# Mutations in a minibinder against Nematocida 14-3-3 protein epsilon

The target is 14-3-3 protein epsilon from Nematocida.

Target sequence: MSYQESIYKAKLSEKAERFEQMLESMKDATKQAAKEGIKLNIEERNMLSIAYKNQVGVRRTSWRILTKTLQETRMSDEASEKNIESITQYINLVEEELNAVCDDVLSLLDTYLIDDSVVDSKVFFLKMKGDYLRYKAEIARDEYLSEISSEADKAYQQATDIANSSLPTTNPTRLGLYLNYSVFCFEILNERKKAVDMGKKAFDEAISELDSLTEDSYKDSTLIMQLLRDNLSLWSTEYSEEAVNL

Starting minibinder sequence: QNLSREELFKLFIKHLKKEFREQSTPEGLKIKSKELQEKKALTVDEYKDKIEGKDPFEEFLKSLKN

Modelled complex:
Amino acid sequence: MSYQESIYKAKLSEKAERFEQMLESMKDATKQAAKEGIKLNIEERNMLSIAYKNQVGVRRTSWRILTKTLQETRMSDEASEKNIESITQYINLVEEELNAVCDDVLSLLDTYLIDDSVVDSKVFFLKMKGDYLRYKAEIARDEYLSEISSEADKAYQQATDIANSSLPTTNPTRLGLYLNYSVFCFEILNERKKAVDMGKKAFDEAISELDSLTEDSYKDSTLIMQLLRDNLSLWSTEYSEEAVNL
Amino acid sequence: QNLSREELFKLFIKHLKKEFREQSTPEGLKIKSKELQEKKALTVDEYKDKIEGKDPFEEFLKSLKN
């Protein structure tokens, strides 16, 4: 199937809400584009991202539900050792599937996508690498958690260095990177000050260049700025000396 | 007095810029924090899944008619 045929099938699959087929088609398109010397455009890289997000998102939701169920079952007056074992085995299955989806996209990124001459795309795919390493970190423990967190931090830092030198402060890819990297710092690394400083830097710098946006370009940028502000607000109650003590 | 759509958009951006600057202060962050009480931090992908398709510029234009 040609690159163009794979892209068309992916668009149809998205419209039909057949996200597994959408992902298969986008992976085929990615591999076929590489054979033909073609790079994915902005729409196509977003389609790839959506397809993988749907696959991993279902498993992240399942994992959160099952881990909560396990905690509740352990606190039950009638806790059954068999039920605890069954829930634990199911959690392990979901973790295997979640890691498999993440490893699949990480392989695709490293093999076909990150080595890209278009700066916005390179930043996008390095951020995506950080994101899927972060999802692996969410379910990781002990020394493996440290290892995978270091890999995620490296990918995010590489993306950040490029974005800082080559993308405007209002660029949605740059803003989204700062948003996701700051969440990683806060939630995975437990580096609250770094997360706040990173988010505030991105937010304040974008404010100063807001006048450069047009009616056709403002929506994604301002939306991500609102998310940055919302996260900073959430984190202000947890780390502010006066807010926390009251 | 009769502003073009482009002039109205520039007014909208100026309004947004003022709002964001106010929200960047410690007081602005604390006020918004109370409104976010039960929410968790979002990444760009998670938030886009929950958007109901509001257009902030069109909302701004509606507010001028009132």
């Amino acid at each position: 199937m040609s690159y163009q045929e794979s892209i068309y099938k992916a668009k149809l699959s998205e419209k039909a809400e057949r996200f597994e087929q959408m992902l298969e088609s986008m992976k085929d398109a990615t591999k076929q584009a590489a054979k033909e010397g073609i790079k994915l455009n902005i729409e196509e890289r977003n389609m790839l991202s959506i397809a993988y997000k749907n696959q991993v998102g279902v498993r992240r939701t399942s994992w959160r539900i099952l881990t909560k169920t396990l905690q509740e079952t352990r606190m039950s007056d009638e806790a059954s050792e068999k039920n605890i074992e069954s829930i634990t085995q199911y959690i392990n299955l979901v973790e295997e599937e979640l890691n498999a989806v993440c490893d699949d996209v990480l392989s695709l990124l490293d093999t076909y996508l990150i080595d890209d001459s278009v700066v916005d795309s390179k930043v996008f795919f390095l951020k995506m690498k950080g994101d899927y390493l972060r999802y692996k970190a969410e379910i990781a423990r002990d020394e493996y958690l440290s290892e995978i967190s270091s890999e995620a931090d490296k990918a995010y830092q590489q993306a950040t260095d490029i974005a800082n030198s080559s993308l405007p402060t209002t660029n949605p890819t740059r803003l989204g990177l700062y948003l996701n990297y700051s969440v990683f710092c806060f939630e995975i690394l437990n580096e609250r000050k770094k997360a706040v400083d990173m988010g505030k830097k991105a937010f304040d710098e974008a404010i100063s260049e807001l006048d450069s946006l047009t009616e056709d370009s403002y929506k994604d940028s301002t939306l991500i700025m609102q998310l940055l502000r919302d996260n900073l607000s959430l984190w202000s109650t947890e780390y502010s000396e006066e807010a926390v003590n009251l | 007095q009769n502003l073009s759509r482009e002039e109205l958009f520039k007014l909208f951006i100026k309004h947004l810029k003022k709002e964001f600057r106010e929200q960047s202060t410690p007081e602005g962050l604390k006020i918004k924090s109370k409104e976010l009480q039960e929410k968790k931090a979002l990444t760009v992908d998670e938030y886009k899944d929950k958007i109901e398709g509001k257009d902030p510029f069109e909302e701004f234009l509606k507010s001028l008619k009132n």

All structures and binding outcomes here are computed predictions, and none has been checked by experiment.

Design 1. Introduced into the binder's first helix, Phe20 to Trp and Ser24 to Gln give a predicted affinity below that of the starting design. Trp20 keeps the contacts with the target's Phe203, Ile207, Leu210, Met225 and Gln226 and adds Thr222. Gln24 still lies against target Phe203 but loses the serine's hydrogen bonds to Lys200 and Asp204. Either the bulkier ring or the lost bonds could be responsible, and neither mutation is kept.

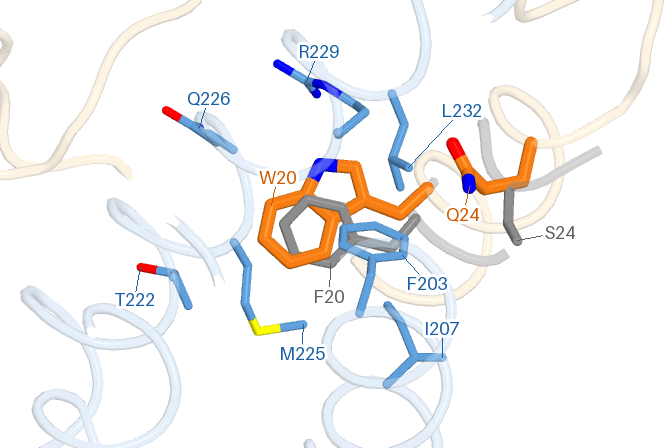
Phe20 to Trp and Ser24 to Gln near target Phe203, Ile207, Met225 and Gln226, with old side chains gray, new ones orange and target residues blue. Here and below, any dashes link polar atoms that lie close in one sampled model; only those that persist from model to model count as bonds in the text.

Design 2. The Lys40 to Arg variant and the starting design are predicted to bind about equally. This loop lysine sits near the target's Arg64, a like charge. Arginine forms a salt bridge with target Glu187 but is close to both Arg60 and Arg64, so attraction and repulsion may cancel. Lys40 stays.

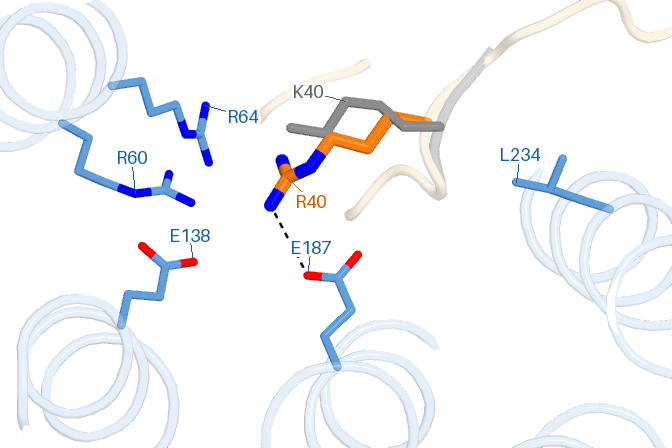
Lys40 to Arg among target Arg60, Arg64 and Glu187.

Design 3. Carrying Leu16 to Ile in helix 1, the binder is essentially unchanged in predicted binding. Leucine rests against the target's Thr222, whereas isoleucine only grazes Leu210. Binder Ser24 also loses its side-chain hydrogen bonds, which suggests that these contacts are individually dispensable. Leu16 stays.

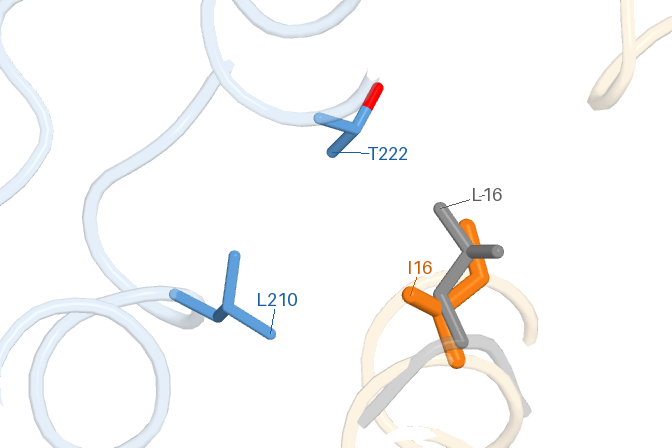
Leu16 to Ile beside target Leu210 and Thr222.

Design 4. Lys54 to Arg, in the loop after helix 3, is a predicted improvement on the starting design. The lysine has no lasting contact with the target, while arginine lies against target Leu223 and hydrogen bonds to Gln226. Binder Pro56 also meets that leucine. Arginine's longer reach and flat, hydrogen-bonding tip plausibly suit this mixed surface. This becomes the best design so far.

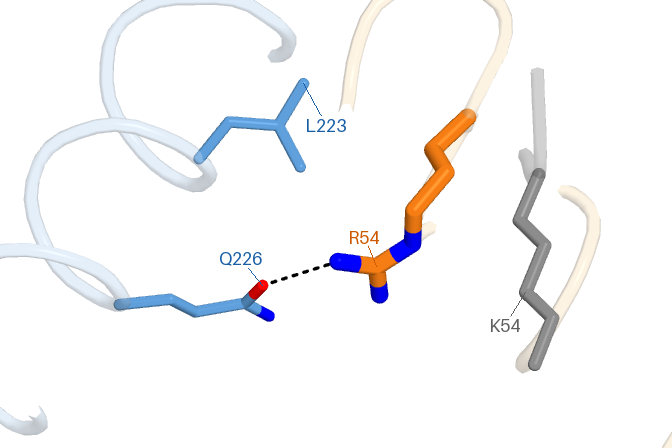
Lys54 to Arg beside target Leu223 and Gln226.

Design 5. Introduced into helix 2, Lys32 to Arg improves predicted affinity over the best design so far. Both residues touch the target's Ser233 and sit near the like charge of Arg229. Arginine also packs against Arg229 and forms a salt bridge with target Asp230, which probably offsets the repulsion. Arg32 is carried forward with Arg54.

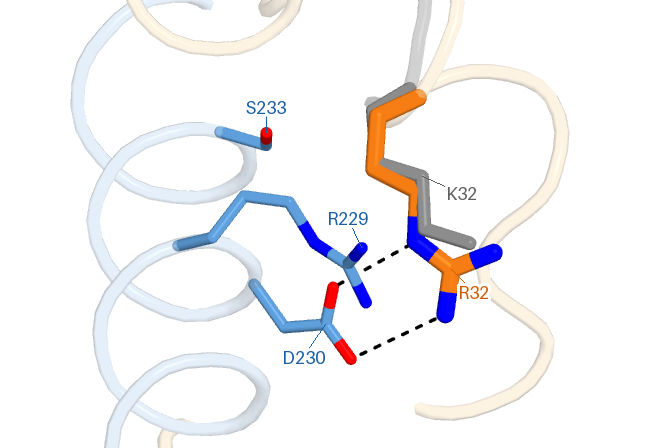
Lys32 to Arg with target Arg229, Asp230 and Ser233.

Design 6. The Lys50 to Arg variant is expected to bind about as well as the best design so far. Neither side chain at this helix 3 position stays in contact with the target, so the swap that helps at positions 32 and 54 apparently has no partner here. Lys50 stays.

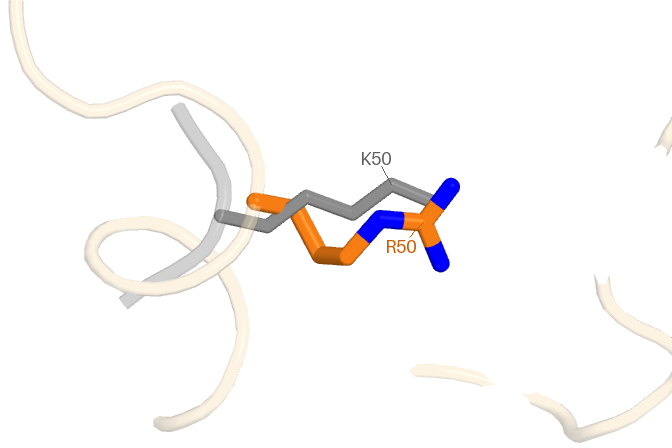
Lys50 to Arg, with no target residue close enough to be drawn.

Design 7. Carrying Phe20 to Met in helix 1 and Asp55 to Thr in the loop before helix 4, the binder is impaired in predicted binding relative to the best design so far. Met20 keeps the target's Phe203, Ile207 and Met225 and gains Thr222, but gives up Leu210 and Gln226. Thr55 preserves the hydrogen bond to target Tyr218, while its packing moves to Lys219. A flexible methionine may fill the hydrophobic patch less well than a ring, though losing the charge near Lys219 could also matter. Both mutations are dropped.

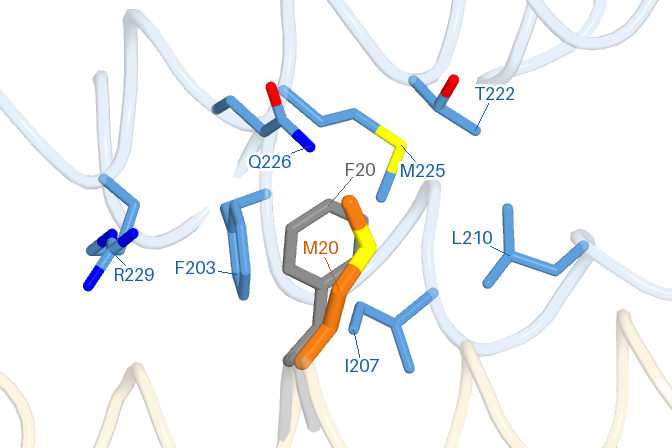
Phe20 to Met among target Phe203, Ile207, Leu210, Met225 and Gln226.

Design 8. Ile51 to Tyr, in helix 3, brings no clear predicted change from the best design so far. The ring extends the contact from the target's Leu223 to Leu227. Meanwhile binder Arg54 loses its hydrogen bond to target Gln226 and binder Ser33 its bond to Thr237, possibly offsetting the added packing. The mutation is not adopted at this step.

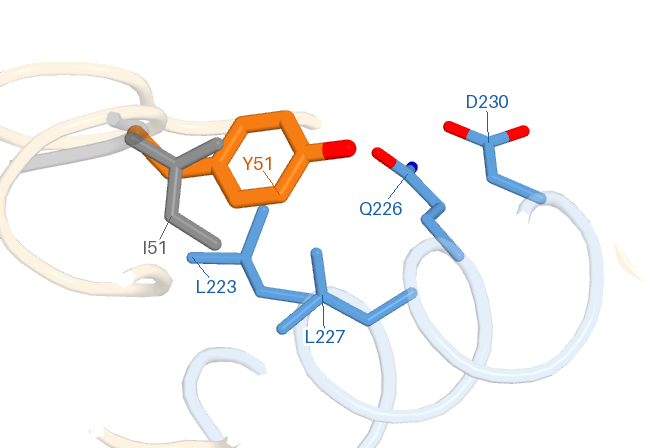
Ile51 to Tyr beside target Leu223 and Leu227.

Design 9. Introduced into the loop between helices 2 and 3, Ala41 to Met lowers predicted affinity against the best design so far. Alanine touches the target's Trp235, and methionine adds Val183, Phe186 and Glu187. The extra contacts do not explain the loss, although a long side chain may strain the loop or crowd the charged glutamate. Ala41 stays.

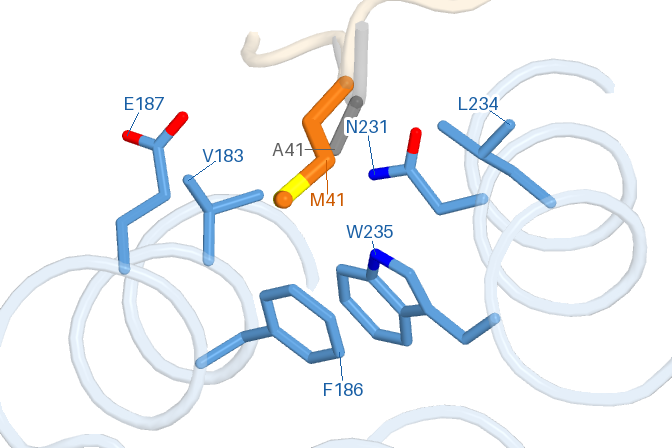
Ala41 to Met among target Val183, Phe186, Glu187 and Trp235.

Design 10. The Phe9 to Ile variant is predicted to bind more weakly than the best design so far. In helix 1, phenylalanine spans the target's Leu213, Thr214 and Glu215 loop and the nearby Tyr218. Isoleucine reaches only Glu215 and Tyr218, suggesting that this site needs the breadth of a ring as well as a hydrophobic surface. Phe9 stays.

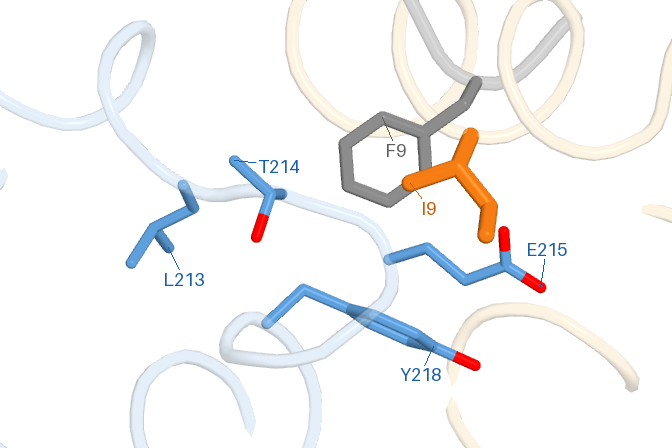
Phe9 to Ile against target Leu213, Thr214, Glu215 and Tyr218.

Design 11. Carrying Leu29 to Met in helix 2 and Ala41 to Gly in the following loop, the binder falls behind the best design so far in predicted binding. Met29 keeps the target's Leu232 and Ser233 and adds Ser236, but loses the backbone hydrogen bond to Ser233. Gly41 trades packing on target Trp235 for a backbone hydrogen bond to Glu187 and may loosen the loop. The cost cannot be assigned to either mutation, and both are dropped.

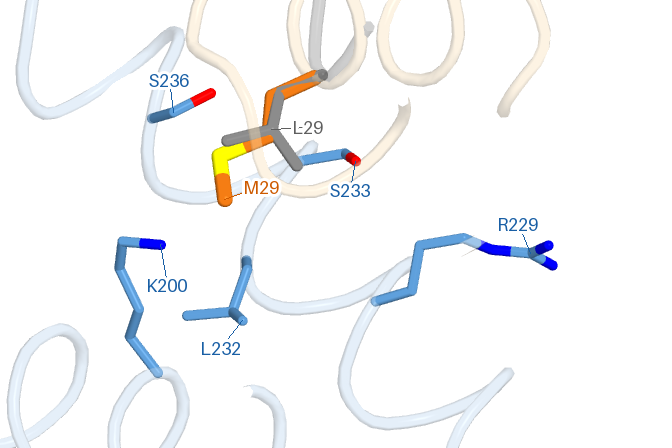
Leu29 to Met near target Leu232, Ser233 and Ser236.

Design 12. Ser33 to Gly, in helix 2, is predicted to make little difference to the best design so far. Serine touches the target's Ser233 and hydrogen bonds to Thr237, while glycine only brushes them. The hydroxyl therefore seems to contribute little. Ser33 stays.

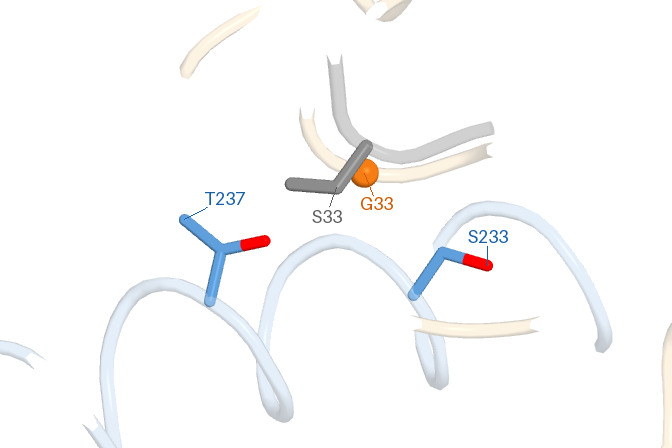
Ser33 to Gly beside target Ser233 and Thr237.

Design 13. Introduced together, Phe12 to Trp in helix 1 and Ile51 to Tyr in helix 3 raise predicted affinity above the best design so far. Trp12 keeps the contact with the target's Tyr218 and extends to Thr222. Tyr51 again covers target Leu223 and Leu227, and binder Arg54 again loses its hydrogen bond. Since Tyr51 alone is neutral on the same background in design 8, the larger ring at position 12 is the likelier source of the gain, though the two may cooperate. Both are carried forward.

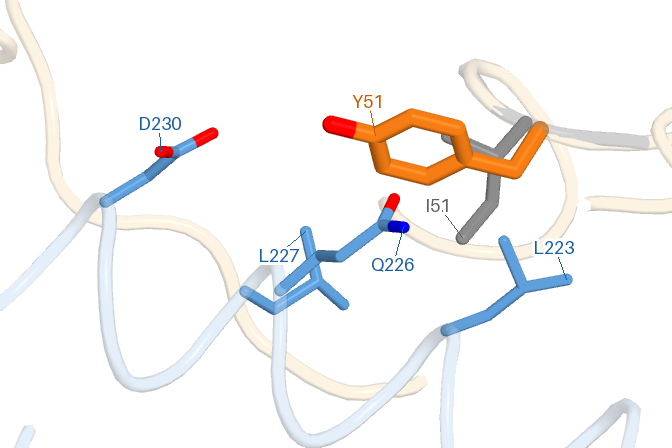
Ile51 to Tyr near target Leu223, Gln226 and Leu227.

Design 14. The Trp12 to Val variant is predicted to bind far more weakly than the best design so far. Valine reaches neither Tyr218 nor Thr222 on the target, and neighboring binder residues let go too: Ile13 of Leu213, and Leu16 of Leu210 and Thr222. A large aromatic side chain here appears to seat this stretch of helix 1. Trp12 stays.

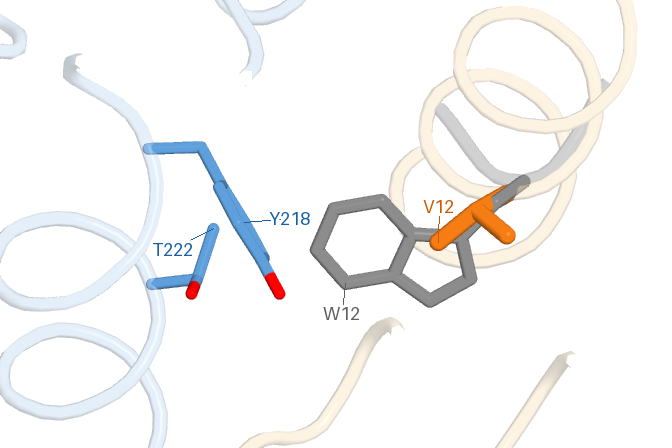
Trp12 to Val beside target Tyr218 and Thr222.

Design 15. Carrying Lys39 to Asp, the binder is level with the best design so far in predicted binding. Either residue at this loop position only skims the target's Leu234, which probably explains why reversing the charge matters so little. Lys39 stays.

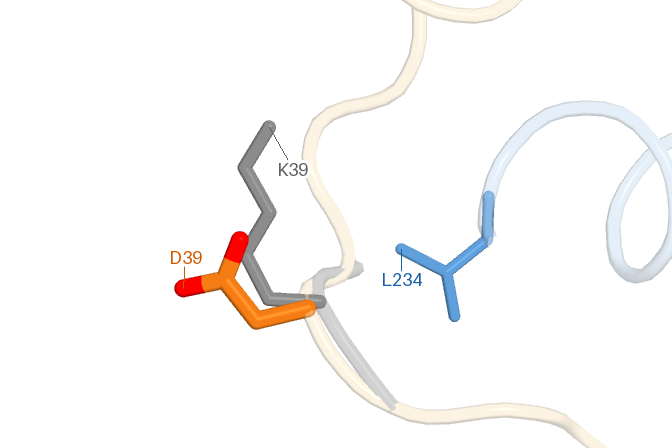
Lys39 to Asp near target Leu234.

Design 16. Leu29 to Thr in helix 2, with Pro56 to Leu at the start of helix 4, is a large predicted regression from the best design so far. Thr29 still touches the target's Ser233 but loses the backbone hydrogen bond to it and the hydrophobic contact with Leu232. Leu56 keeps target Leu223 and adds Thr222 and Gln226, yet removes a proline that may fix the start of the helix. Either change could dominate, and neither is kept.

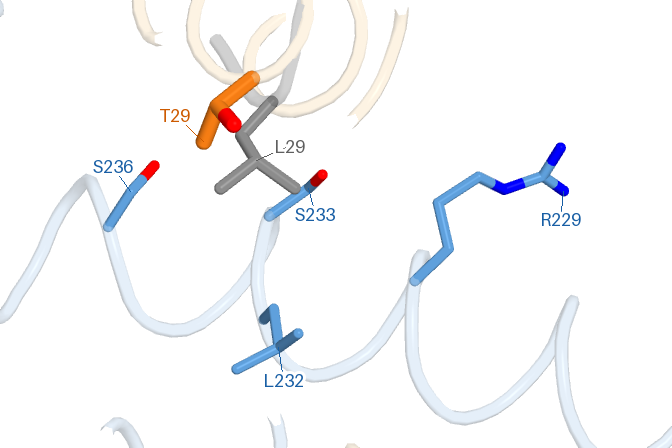
Leu29 to Thr near target Leu232 and Ser233.

Design 17. Introduced into the binder, Ala41 to Lys and Pro56 to Arg leave predicted affinity far below the best design so far. The binder shifts on the target. Lys41 leaves target Trp235 and only grazes Glu241 and Glu242, while Arg56 leaves Leu223 and only grazes Tyr218 and Gln226. Binder Trp12 and Leu16 both lose target Thr222. Long, charged side chains may fit poorly where compact, nonpolar ones sat, but their separate effects are unknown. Both are dropped.

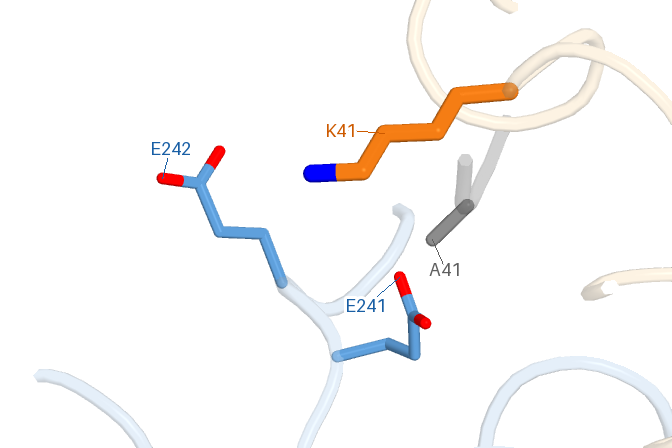
Ala41 to Lys near target Glu241 and Glu242, with the old binder laid onto the new pose.

The best design overall is design 13, which differs from the start by Phe12 to Trp, Lys32 to Arg, Ile51 to Tyr and Lys54 to Arg. It is predicted to bind far better than the starting design, and its interface is modelled with confidence.

Final minibinder sequence: QNLSREELFKLWIKHLKKEFREQSTPEGLKIRSKELQEKKALTVDEYKDKYEGRDPFEEFLKSLKN

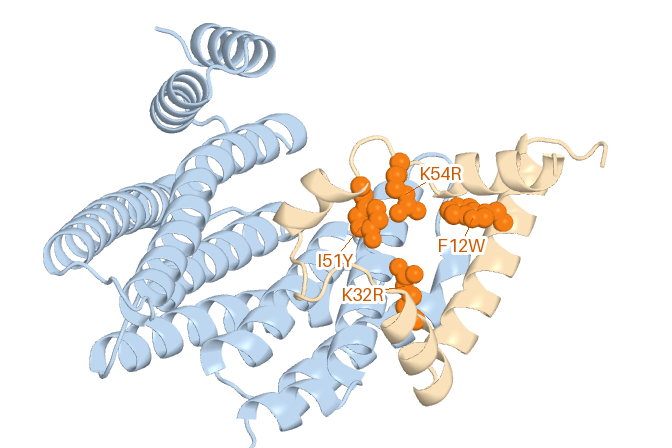
The whole final complex, with the target pale blue, the binder pale orange and the side chains that differ from the start as orange spheres.

The predictions favor a binder whose first helix lays aromatic rings along the target's surface from Phe203 to Gln226. Binder Phe9 covers target Leu213 through Glu215 and Tyr218, Trp12 spans Tyr218 and Thr222, and Phe20 sits among Phe203, Ile207 and Met225. The evidence is clearest at positions 9 and 12, where smaller aliphatic side chains weaken predicted binding. Position 16 accepts leucine or isoleucine.

Arginine is favored at binder position 32, where it pairs with target Asp230, and at 54, although Arg54 has no steady target contact in the final model and the basis of its benefit is uncertain. Position 51 accepts isoleucine or tyrosine against target Leu223. The final model also retains contacts at positions never mutated, including salt bridges from binder Lys17 to target Asp211 and from binder Asp49 to target Lys53.

The predictions also favor keeping the binder's Ala41 small and nonpolar against target Trp235. Phe20, Ser24, Leu29, Asp55 and Pro56 are safest left alone, though each is changed only alongside another mutation. The substitutions tried at positions 33, 39, 40 and 50 offer little. Avoid shrinking the aromatic anchors, putting long side chains at position 41, or assuming that added contacts mean tighter predicted binding.